Biochemist: The target is an acetyltransferase from Enterobacterales: MSKSEKQKMIEGENYYSSDPELVADRLRAIDLCFHFNHTLPSQQQMRKELLEALLPNVDKLAEITGPFFCDYGYNIKIGQRFYANTDLTILDIAPVTIGDDVMFAPHVQLYTAAHPTHPEQRISGIEFGKPITIGNKVWIGGGVIVCPGVTIGDGSVIGAGSVVTKDIPPRVVAAGNPCRVLRSVDED

The starting antibody Fv, numbered sequentially along each chain, is: VH: QVQLLQGGAGLLKPSETLSLTCAVYGGLFIIYDWSWIRQPPGKGLEWIGEIRGNGFTYYNPSLESRISISVDTSKNQVFLRVRFVTAADTAVYFCSGAKIGSEPPNALEIWGQGTMVTVSS VL: DIVMTQSPLSLPVTPGEPASISCRSSQSLVDDEGNTLLVWYLQKPGQAPHLLIYLASNRFSGVPGRFSGSGSGTDFTLKISRVEVEDVGVYYCMQVLDDVYTFGQGTKLEIK

A model of the two together, with the target as the first chain:
């Protein structure tokens, strides 16, 4: 049996996003995000059910303020007691793993998606992804962009407006574009 | 408080097409995978198939050539068609739903009341 | 197809006594994540089935505590610690591991 495009995508291989199953999966995720983003805050049970359909195995106590967008949902794993403020975006063509006790400020963007930088290869429709890992007890500031393949170590703080292009060690405060380590959290 | 109301034909002649409808009320249609299950009189349950949230269908191989399951998301309705029916298709037909990606996973937690379908011999 | 086999097929019981129903699958129901994808239903007389147990051992919301499920791999058991009159009906196990789901034959629980 040859690998499906979905299997190639999940495993980080080159794949075509025009595959009918992948198109259908993204349309499903868009529809669920639309319904979630048009709920009233008082509709807590409906919001919970929509998030559970979109994000399998999400903690029942997780809070995602919304609006929320993702490509698939099923590639996102979130630990216990997760909190995200408004406008979270996760492009989850590759796995996104978020640990316990993580807090996201508004407008956090996690991008696993990539295309070849060569224009001829890019326009062929080839796409690939690199996973993102967010450790436990991480605090990500507003407007942060996390690039494909990044690991942010446990306990670290990412300053608002940062563009995280490389791994961040645990227990640091990092900021900037590109994001750089500023100091240990233990110095505070 | 999700409710499933079933409708469709109850008495058929051999070779006709069975068409059943399941209307969904009081909840979110898009968060469920929808299944059809049948039960011949005095016998056990037989899974017919399901349609998933992405629109893909999965069928019992013994019935696959004769069945189709579809949805109308604008009307919150699930449909079953069984072509070329025989007396062996006489059964109570149930629609049922399983929430997508949450607890309980893949479990049919909501059920319609059942529709008795009789195919004359 | 995964074949599901239940025993006994008929189970007469006295109210207040325990009951035990066995279900066996032709292959393991454990998925890649370690979940055991076995479900139990009860169909009371004249009614549609309703969900009792999922993931082999988890009680669905509103199911009385006298019901318990156990097992992993291929052998599964549903137990009722003290049978009540309202527990009469046909009990079904179902596997939900693959894209094609299958039921056991059913176990009819009756009051003696």
């Amino acid at each position: 049996m040859s690998k499906s495009e979905k299997q190639k995508m999940i495993e980080g291989e080159n794949y075509y996003s025009s595959d009918p199953e992948l198109v259908a999966d993204r349309l499903r995720a868009i529809d669920l995000c639309f319904h979630f983003n048009h709920t009233l805050p008082s509709q807590q049970q409906m919001r919970k059910e929509l998030l559970e359909a979109l994000l399998p195995n999400v903690d029942k106590l997780a809070e995602i303020t919304g609006p929320f967008f993702c490509d698939y949902g099923y590639n996102i794993k979130i630990g216990q007691r997760f909190y995200a403020n408004t406008d979270l975006t996760i492009l989850d063509i590759a796995p996104v793993t978020i640990g316990d006790d993580v807090m996201f400020a508004p407008h956090v963007q996690l991008y696993t998606a990539a295309h070849p930088t060569h224009p001829e290869q890019r326009i062929s429709g080839i796409e690939f992804g690199k996973p993102i890992t967010i450790g436990n007890k991480v605090w990500i500031g507003g407007g942060v962009i996390v690039c494909p393949g990044v690991t942010i170590g446990d306990g670290s703080v990412i300053g608002a407006g940062s563009v995280v292009t490389k791994d961040i060690p645990p227990r640091v405060v990092a900021a900037g574009n590109p994001c750089r380590v500023l100091r240990s959290v233990d110095e505070d | 408080q999700v409710q499933l109301l079933q409708g469709g034909a109850g008495l058929l002649k051999p070779s006709e097409t069975l068409s059943l409808t399941c209307a969904v009320y009081g909840g979110l249609f898009i968060i469920y995978d929808w299944s059809w299950i049948r039960q011949p009189p005095g016998k056990g349950l037989e899974w017919i198939g399901e349609i998933r949230g992405n629109g893909f269908t999965y069928y019992n191989p013994s019935l696959e050539s004769r069945i189709s399951i579809s949805v109308d998301t604008s009307k919150n309705q699930v449909f079953l068609r069984v072509r070329f029916v025989t007396a062996a298709d006489t059964a109570v037909y149930f629609c049922s739903g399983a929430k997508i990606g949450s607890e309980p996973p893949n479990a049919l937690e909501i059920w319609g009341q059942g529709t008795m379908v009789t195919v004359s011999s | 197809d995964i074949v599901m086999t239940q025993s006994p097929l008929s189970l007469p019981v006295t109210p207040g006594e325990p009951a035990s129903i066995s279900c066996r699958s032709s292959q393991s129901l454990v998925d890649d994540e370690g979940n055991t994808l076995l479900v139990w239903y009860l169909q009371k007389p004249g009614q549609a089935p309703h969900l009792l147990i999922y993931l082999a051992s988890n009680r669905f919301s509103g199911v009385p505590g006298r019901f318990s499920g156990s097992g992993s791999g291929t052998d599964f058991t549903l137990k009722i610690s003290r049978v009540e009159v309202e527990d009469v009906g046909v009990y079904y196990c179902m596997q939900v591991l693959d894209d094609v789901y299958t039921f056991g034959q059913g176990t009819k629980l009756e009051i003696k």

Structural biologist: Every structure and outcome here comes from computational prediction, not from measurement.

Biochemist: What does VH G101L, in CDR-H3, do to binding?

Structural biologist: It is predicted to impair binding severely. The glycine only grazes target E52 and P56, while leucine rests against P56 and VH I30 picks up target D31. Those gains don't explain the loss; perhaps the loop needs glycine's flexibility.

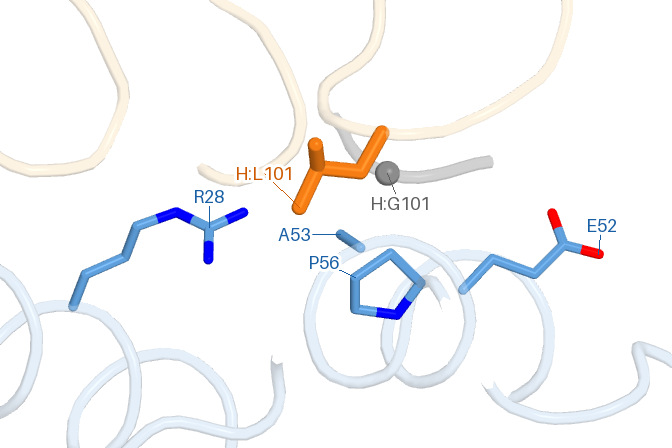
VH G101L near target E52 and P56, with the old side chain gray, the new one orange and target residues blue. Each close-up shows one of several predicted models, with close polar atoms joined by dashes; the text goes by what most predictions agree on, which may be fewer bonds.

Biochemist: Is VH K99H an improvement over the reference, still our starting design?

Structural biologist: No, the prediction is a big step backward. This CDR-H3 lysine forms a salt bridge with target E49. Histidine is shorter and mostly uncharged, but the mutant has no reliable pose, so I can't separate charge from fit.

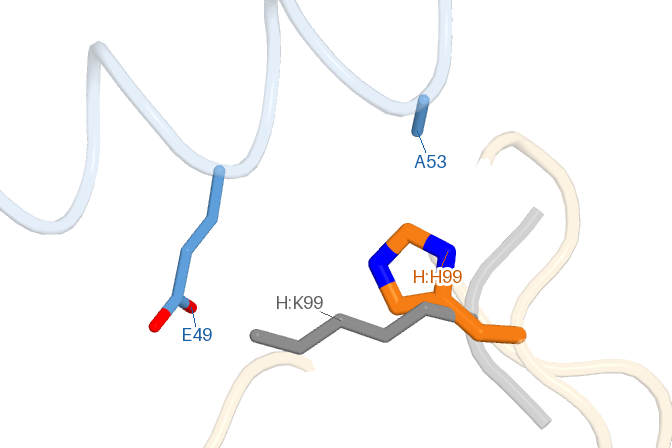
VH K99H beside target E49 and A53.

Biochemist: Would VH G53E/I100Y/G101I be preferred over the reference?

Structural biologist: No, the reference is predicted to bind far better. In it, VH G53 in CDR-H2 brushes target R28, VH I100 lies against that arginine, and VH G101 skims target E52 and P56. Added bulk may prevent a close approach, but the mutant's placement is uncertain and no single mutation can be blamed.

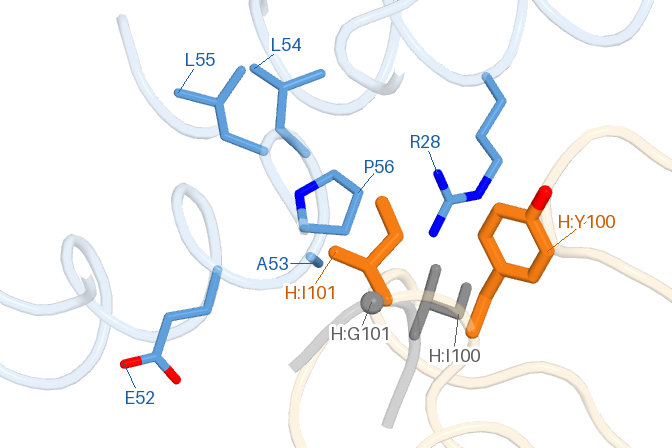
VH I100Y and G101I near target R28, E52, A53 and P56.

Biochemist: How would VH G53A/G101R/S102D change the interaction?

Structural biologist: It is expected to weaken it greatly. VH A53 now leans on target R28, while VH R101 still hardly reaches E52 and P56. VH 102 moves from target E52 to P56 and N57, possibly through charge repulsion. Glycine 101 is again replaced, though this combination doesn't isolate its role.

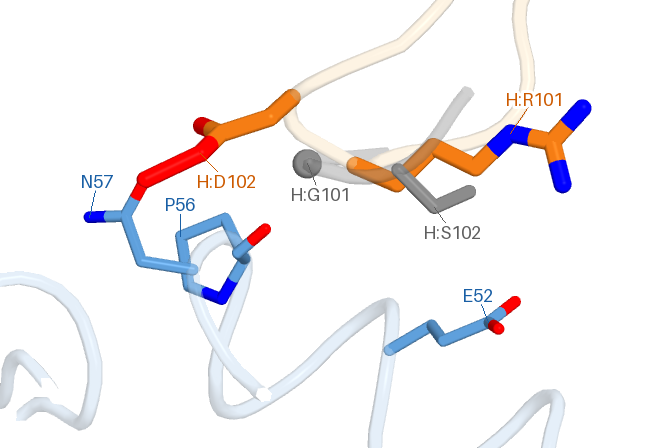
VH G101R and S102D near target E52, P56 and N57.

Biochemist: What effect does VH K99L have?

Structural biologist: Predicted binding falls sharply. Leucine cannot form lysine's salt bridge with target E49, and no dependable pose emerges. It apparently supplies nothing to compensate.

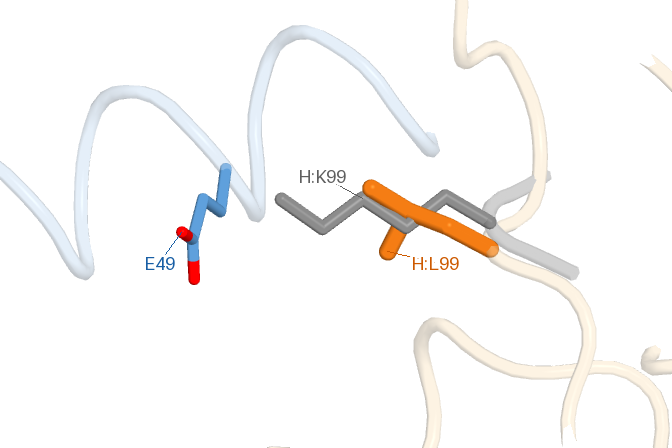
VH K99L beside target E49.

Biochemist: Does VH L28I/I31W/N54D improve on the reference?

Structural biologist: No, it is predicted to be much worse. In the reference's CDR-H1, L28 contacts target M46 and L50, and I31 contacts E49, L50 and A53. VH N54 sits against target A24 and R28 and hydrogen-bonds to D25. Tryptophan could crowd the helix and aspartate could repel D25, but without a trustworthy pose both are guesses.

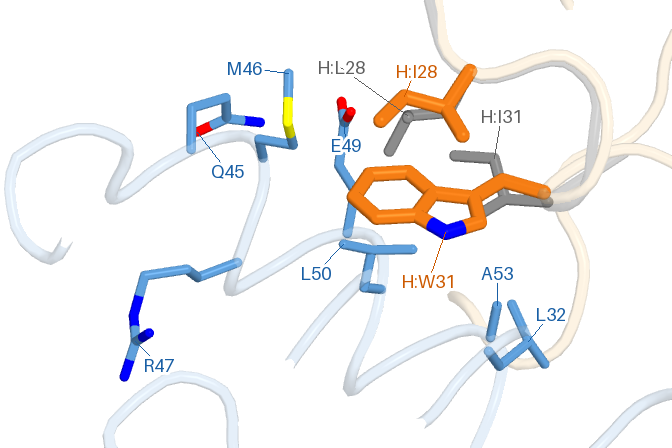
VH L28I and I31W, laid onto the earlier design's pose, near target M46, E49, L50 and A53.

Biochemist: Would VH I31V be favored over the reference?

Structural biologist: Yes, it is predicted to bind better and becomes the reference. Valine keeps target L50 and A53 but lets go of E49, while VH I30 gains target D31. A slightly smaller hydrophobic side chain may let the loop settle more comfortably.

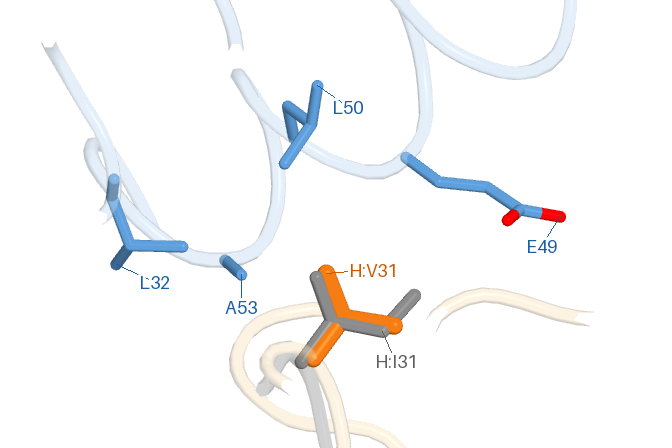
VH I31V among target L32, E49, L50 and A53.

Biochemist: On that background, how would VH L28I/I100N/G101D alter the interaction?

Structural biologist: It would weaken it drastically, according to the prediction. In the reference, VH L28 covers target M46 and L50, VH I100 now rests on A53, and VH G101 lies at the edge of E52 and P56. Aspartate near E52 could be unfavorable, but the mutant cannot be placed confidently and the cause stays open.

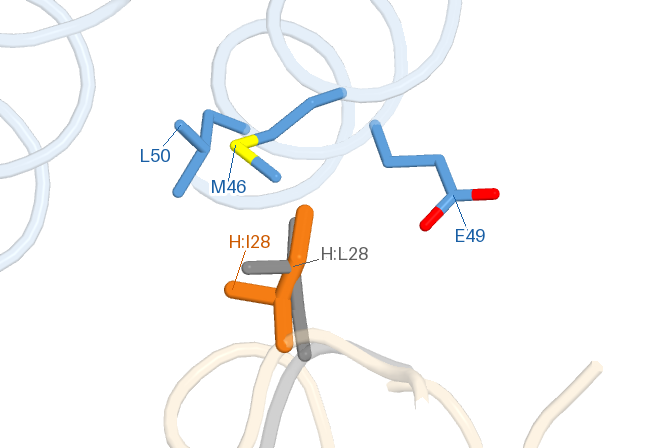
VH L28I beside target M46, E49 and L50.

Biochemist: What does VH F56V do to binding?

Structural biologist: It impairs predicted binding. The CDR-H2 phenylalanine lies across target E21 and A24, whereas valine makes no lasting contact. It is probably too short to reach that helix.

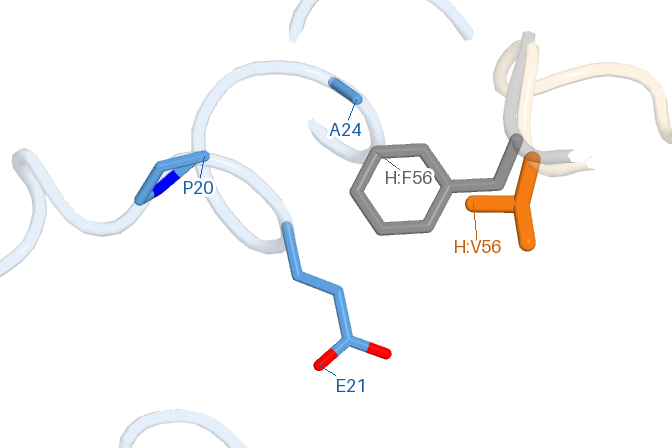
VH F56V near target P20, E21 and A24.

Biochemist: Is VH I100Q better than the reference?

Structural biologist: Yes, it is a predicted improvement, and it carries forward. Glutamine keeps isoleucine's contact with target A53 and adds a hydrogen bond to R28. Its length and amide tip seem to suit a site with both nonpolar and polar neighbors.

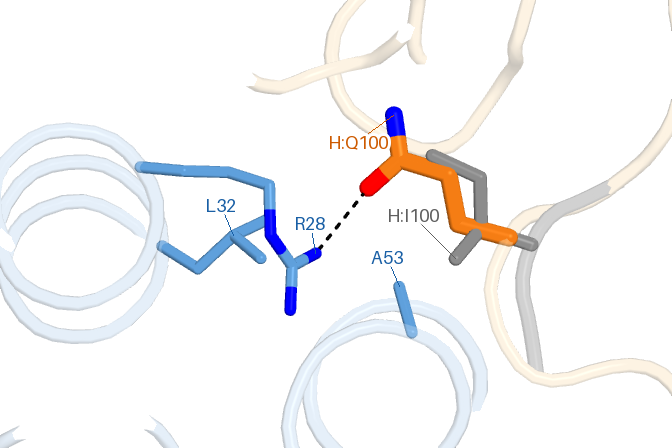
VH I100Q among target R28, L32 and A53.

Biochemist: Would VH K99F be preferred over this new reference?

Structural biologist: No; neither is predicted to bind better, so lysine stays. The salt bridge to target E49 goes, but the ring lies against E49 and E52, and VH S102 gains contact with target P56 and a hydrogen bond to its backbone. These plausibly compensate. Histidine and leucine fared much worse, albeit on the starting background.

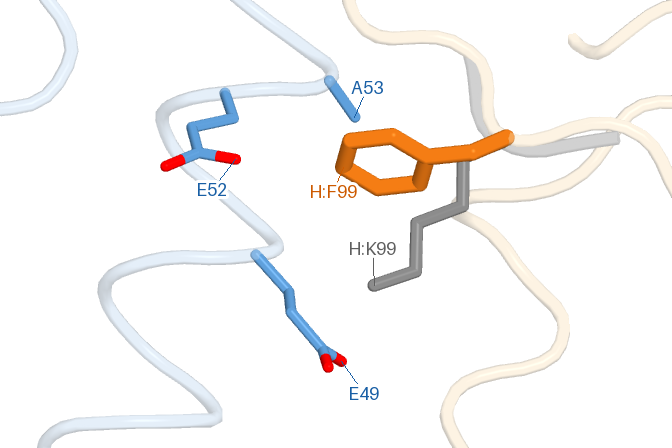
VH K99F beside target E49, E52 and A53.

Biochemist: How would VH L28V/I30V/V31A affect the interaction?

Structural biologist: It is predicted to weaken it greatly. VH V28 keeps target M46 and L50 and adds E49, while VH V30 keeps L32 and H35 but loses D31. VH A31 gives up valine's hold on target L50 and A53 for glancing contacts, and VH K99 loses its salt bridge. Together, the smaller side chains probably underfill this hydrophobic patch.

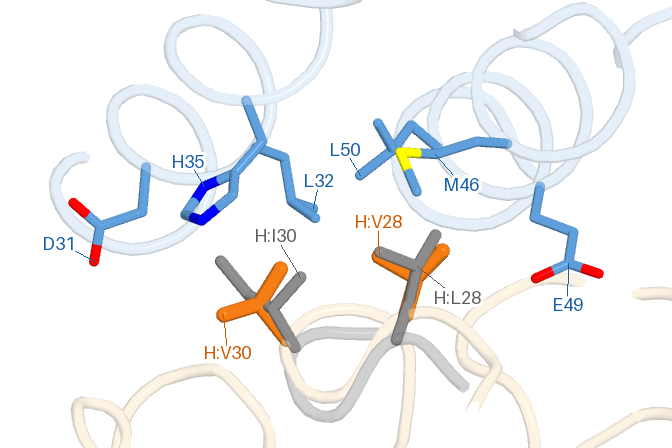
VH L28V and I30V near target L32, H35, M46 and L50.

Biochemist: What does VH Q100E do?

Structural biologist: It reduces predicted binding. Glutamate turns the hydrogen bond with target R28 into a salt bridge, and VH S102 gains target E52. However, residue 100 leaves target A53, and VH I30 loses target H35. The charge pair apparently doesn't repay that lost packing.

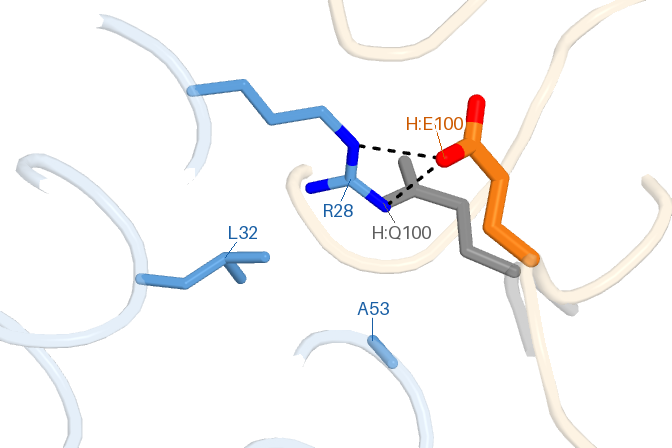
VH Q100E near target R28, L32 and A53.

Biochemist: Is VH N54E an improvement?

Structural biologist: No, it is a predicted step backward. Glutamate keeps target A24 and R28 and reaches L27, but replaces the hydrogen bond to D25 with like charges close together. VH D33 and R52 gain salt bridges to target R28 and D25 respectively, yet VH R52 also nears R28, and VH Q100 loses its hydrogen bond. Repulsion and lost bonds likely outweigh the gains.

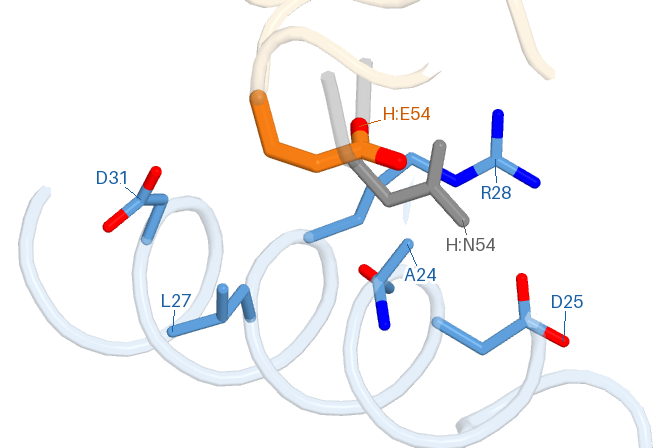
VH N54E near target A24, D25, L27 and R28, with the old binder laid onto the new pose.

Biochemist: Would VH V31Y be chosen over the reference?

Structural biologist: No, the reference has far stronger predicted binding. Valine nestles against target L50 and A53, while the tyrosine mutant has no convincing pose. Since even isoleucine trails valine, the space is probably too tight for a ring.

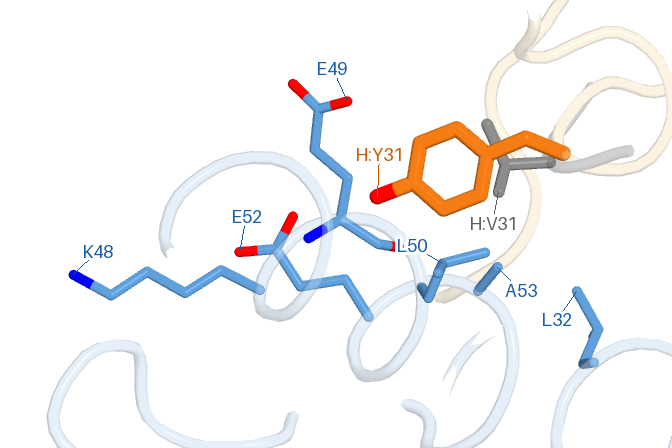
VH V31Y near target E49, L50 and A53.

Biochemist: How would VH K99F/P105G with VL Y101K change the interaction?

Structural biologist: It is predicted to strengthen it, making this the reference. VH F99 again trades the salt bridge for packing on target E49 and E52, and VH S102 gains target P56. Neither VH 105 nor VL 101, in CDR-L3, steadily touches the target before or after. K99F alone was neutral, so one or both of the others seem to help indirectly, perhaps through loop shape; the contacts don't show how.

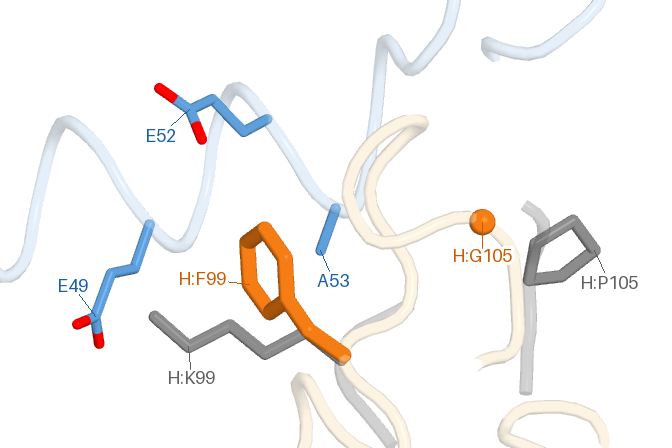
VH K99F and P105G, with target E49, E52 and A53.

Biochemist: Which design is best overall?

Structural biologist: That one, carrying VH I31V/K99F/I100Q/P105G and VL Y101K. It has a confidently modelled interface and is predicted to bind far better than the start. Its sequence is: VH: QVQLLQGGAGLLKPSETLSLTCAVYGGLFIVYDWSWIRQPPGKGLEWIGEIRGNGFTYYNPSLESRISISVDTSKNQVFLRVRFVTAADTAVYFCSGAFQGSEPGNALEIWGQGTMVTVSS VL: DIVMTQSPLSLPVTPGEPASISCRSSQSLVDDEGNTLLVWYLQKPGQAPHLLIYLASNRFSGVPGRFSGSGSGTDFTLKISRVEVEDVGVYYCMQVLDDVKTFGQGTKLEIK

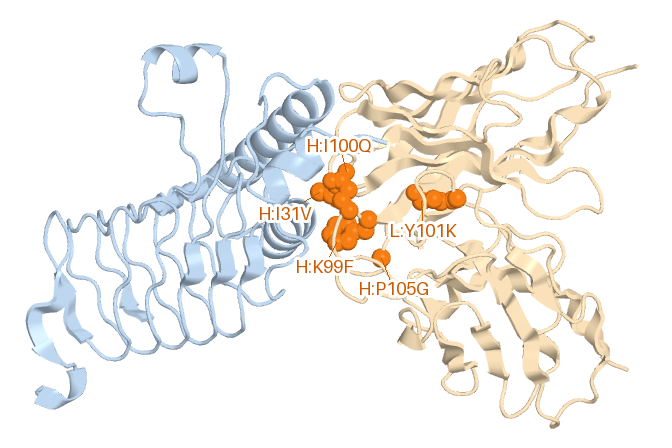
The final complex, with the target pale blue, the binder pale orange and side chains that differ from the start as orange spheres.

Biochemist: So what does this target want from a binder?

Structural biologist: The predictions favor an interface carried by VH. In CDR-H1, hydrophobic L28, I30 and V31 cover target L32, H35, M46, L50 and A53, with valine the best size tried at 31. In CDR-H2, neutral N54 bonds to target D25, and the large F56 ring reaches E21 and A24.

In CDR-H3, they favor a neutral amide at 100, bridging target R28 and A53, and glycine at 101. Position 99 accepts lysine or phenylalanine against target E49, with phenylalanine accompanying VH G105 and VL K101 in the best design. VH S102 holds target P56 and VH E103 pairs with K60, though neither was tested alone.

They disfavor a ring at VH 31, shrinking the CDR-H1 side chains together, a short side chain at VH 56, histidine or leucine at VH 99, and glutamate at VH 54 or 100, even when new salt bridges appear.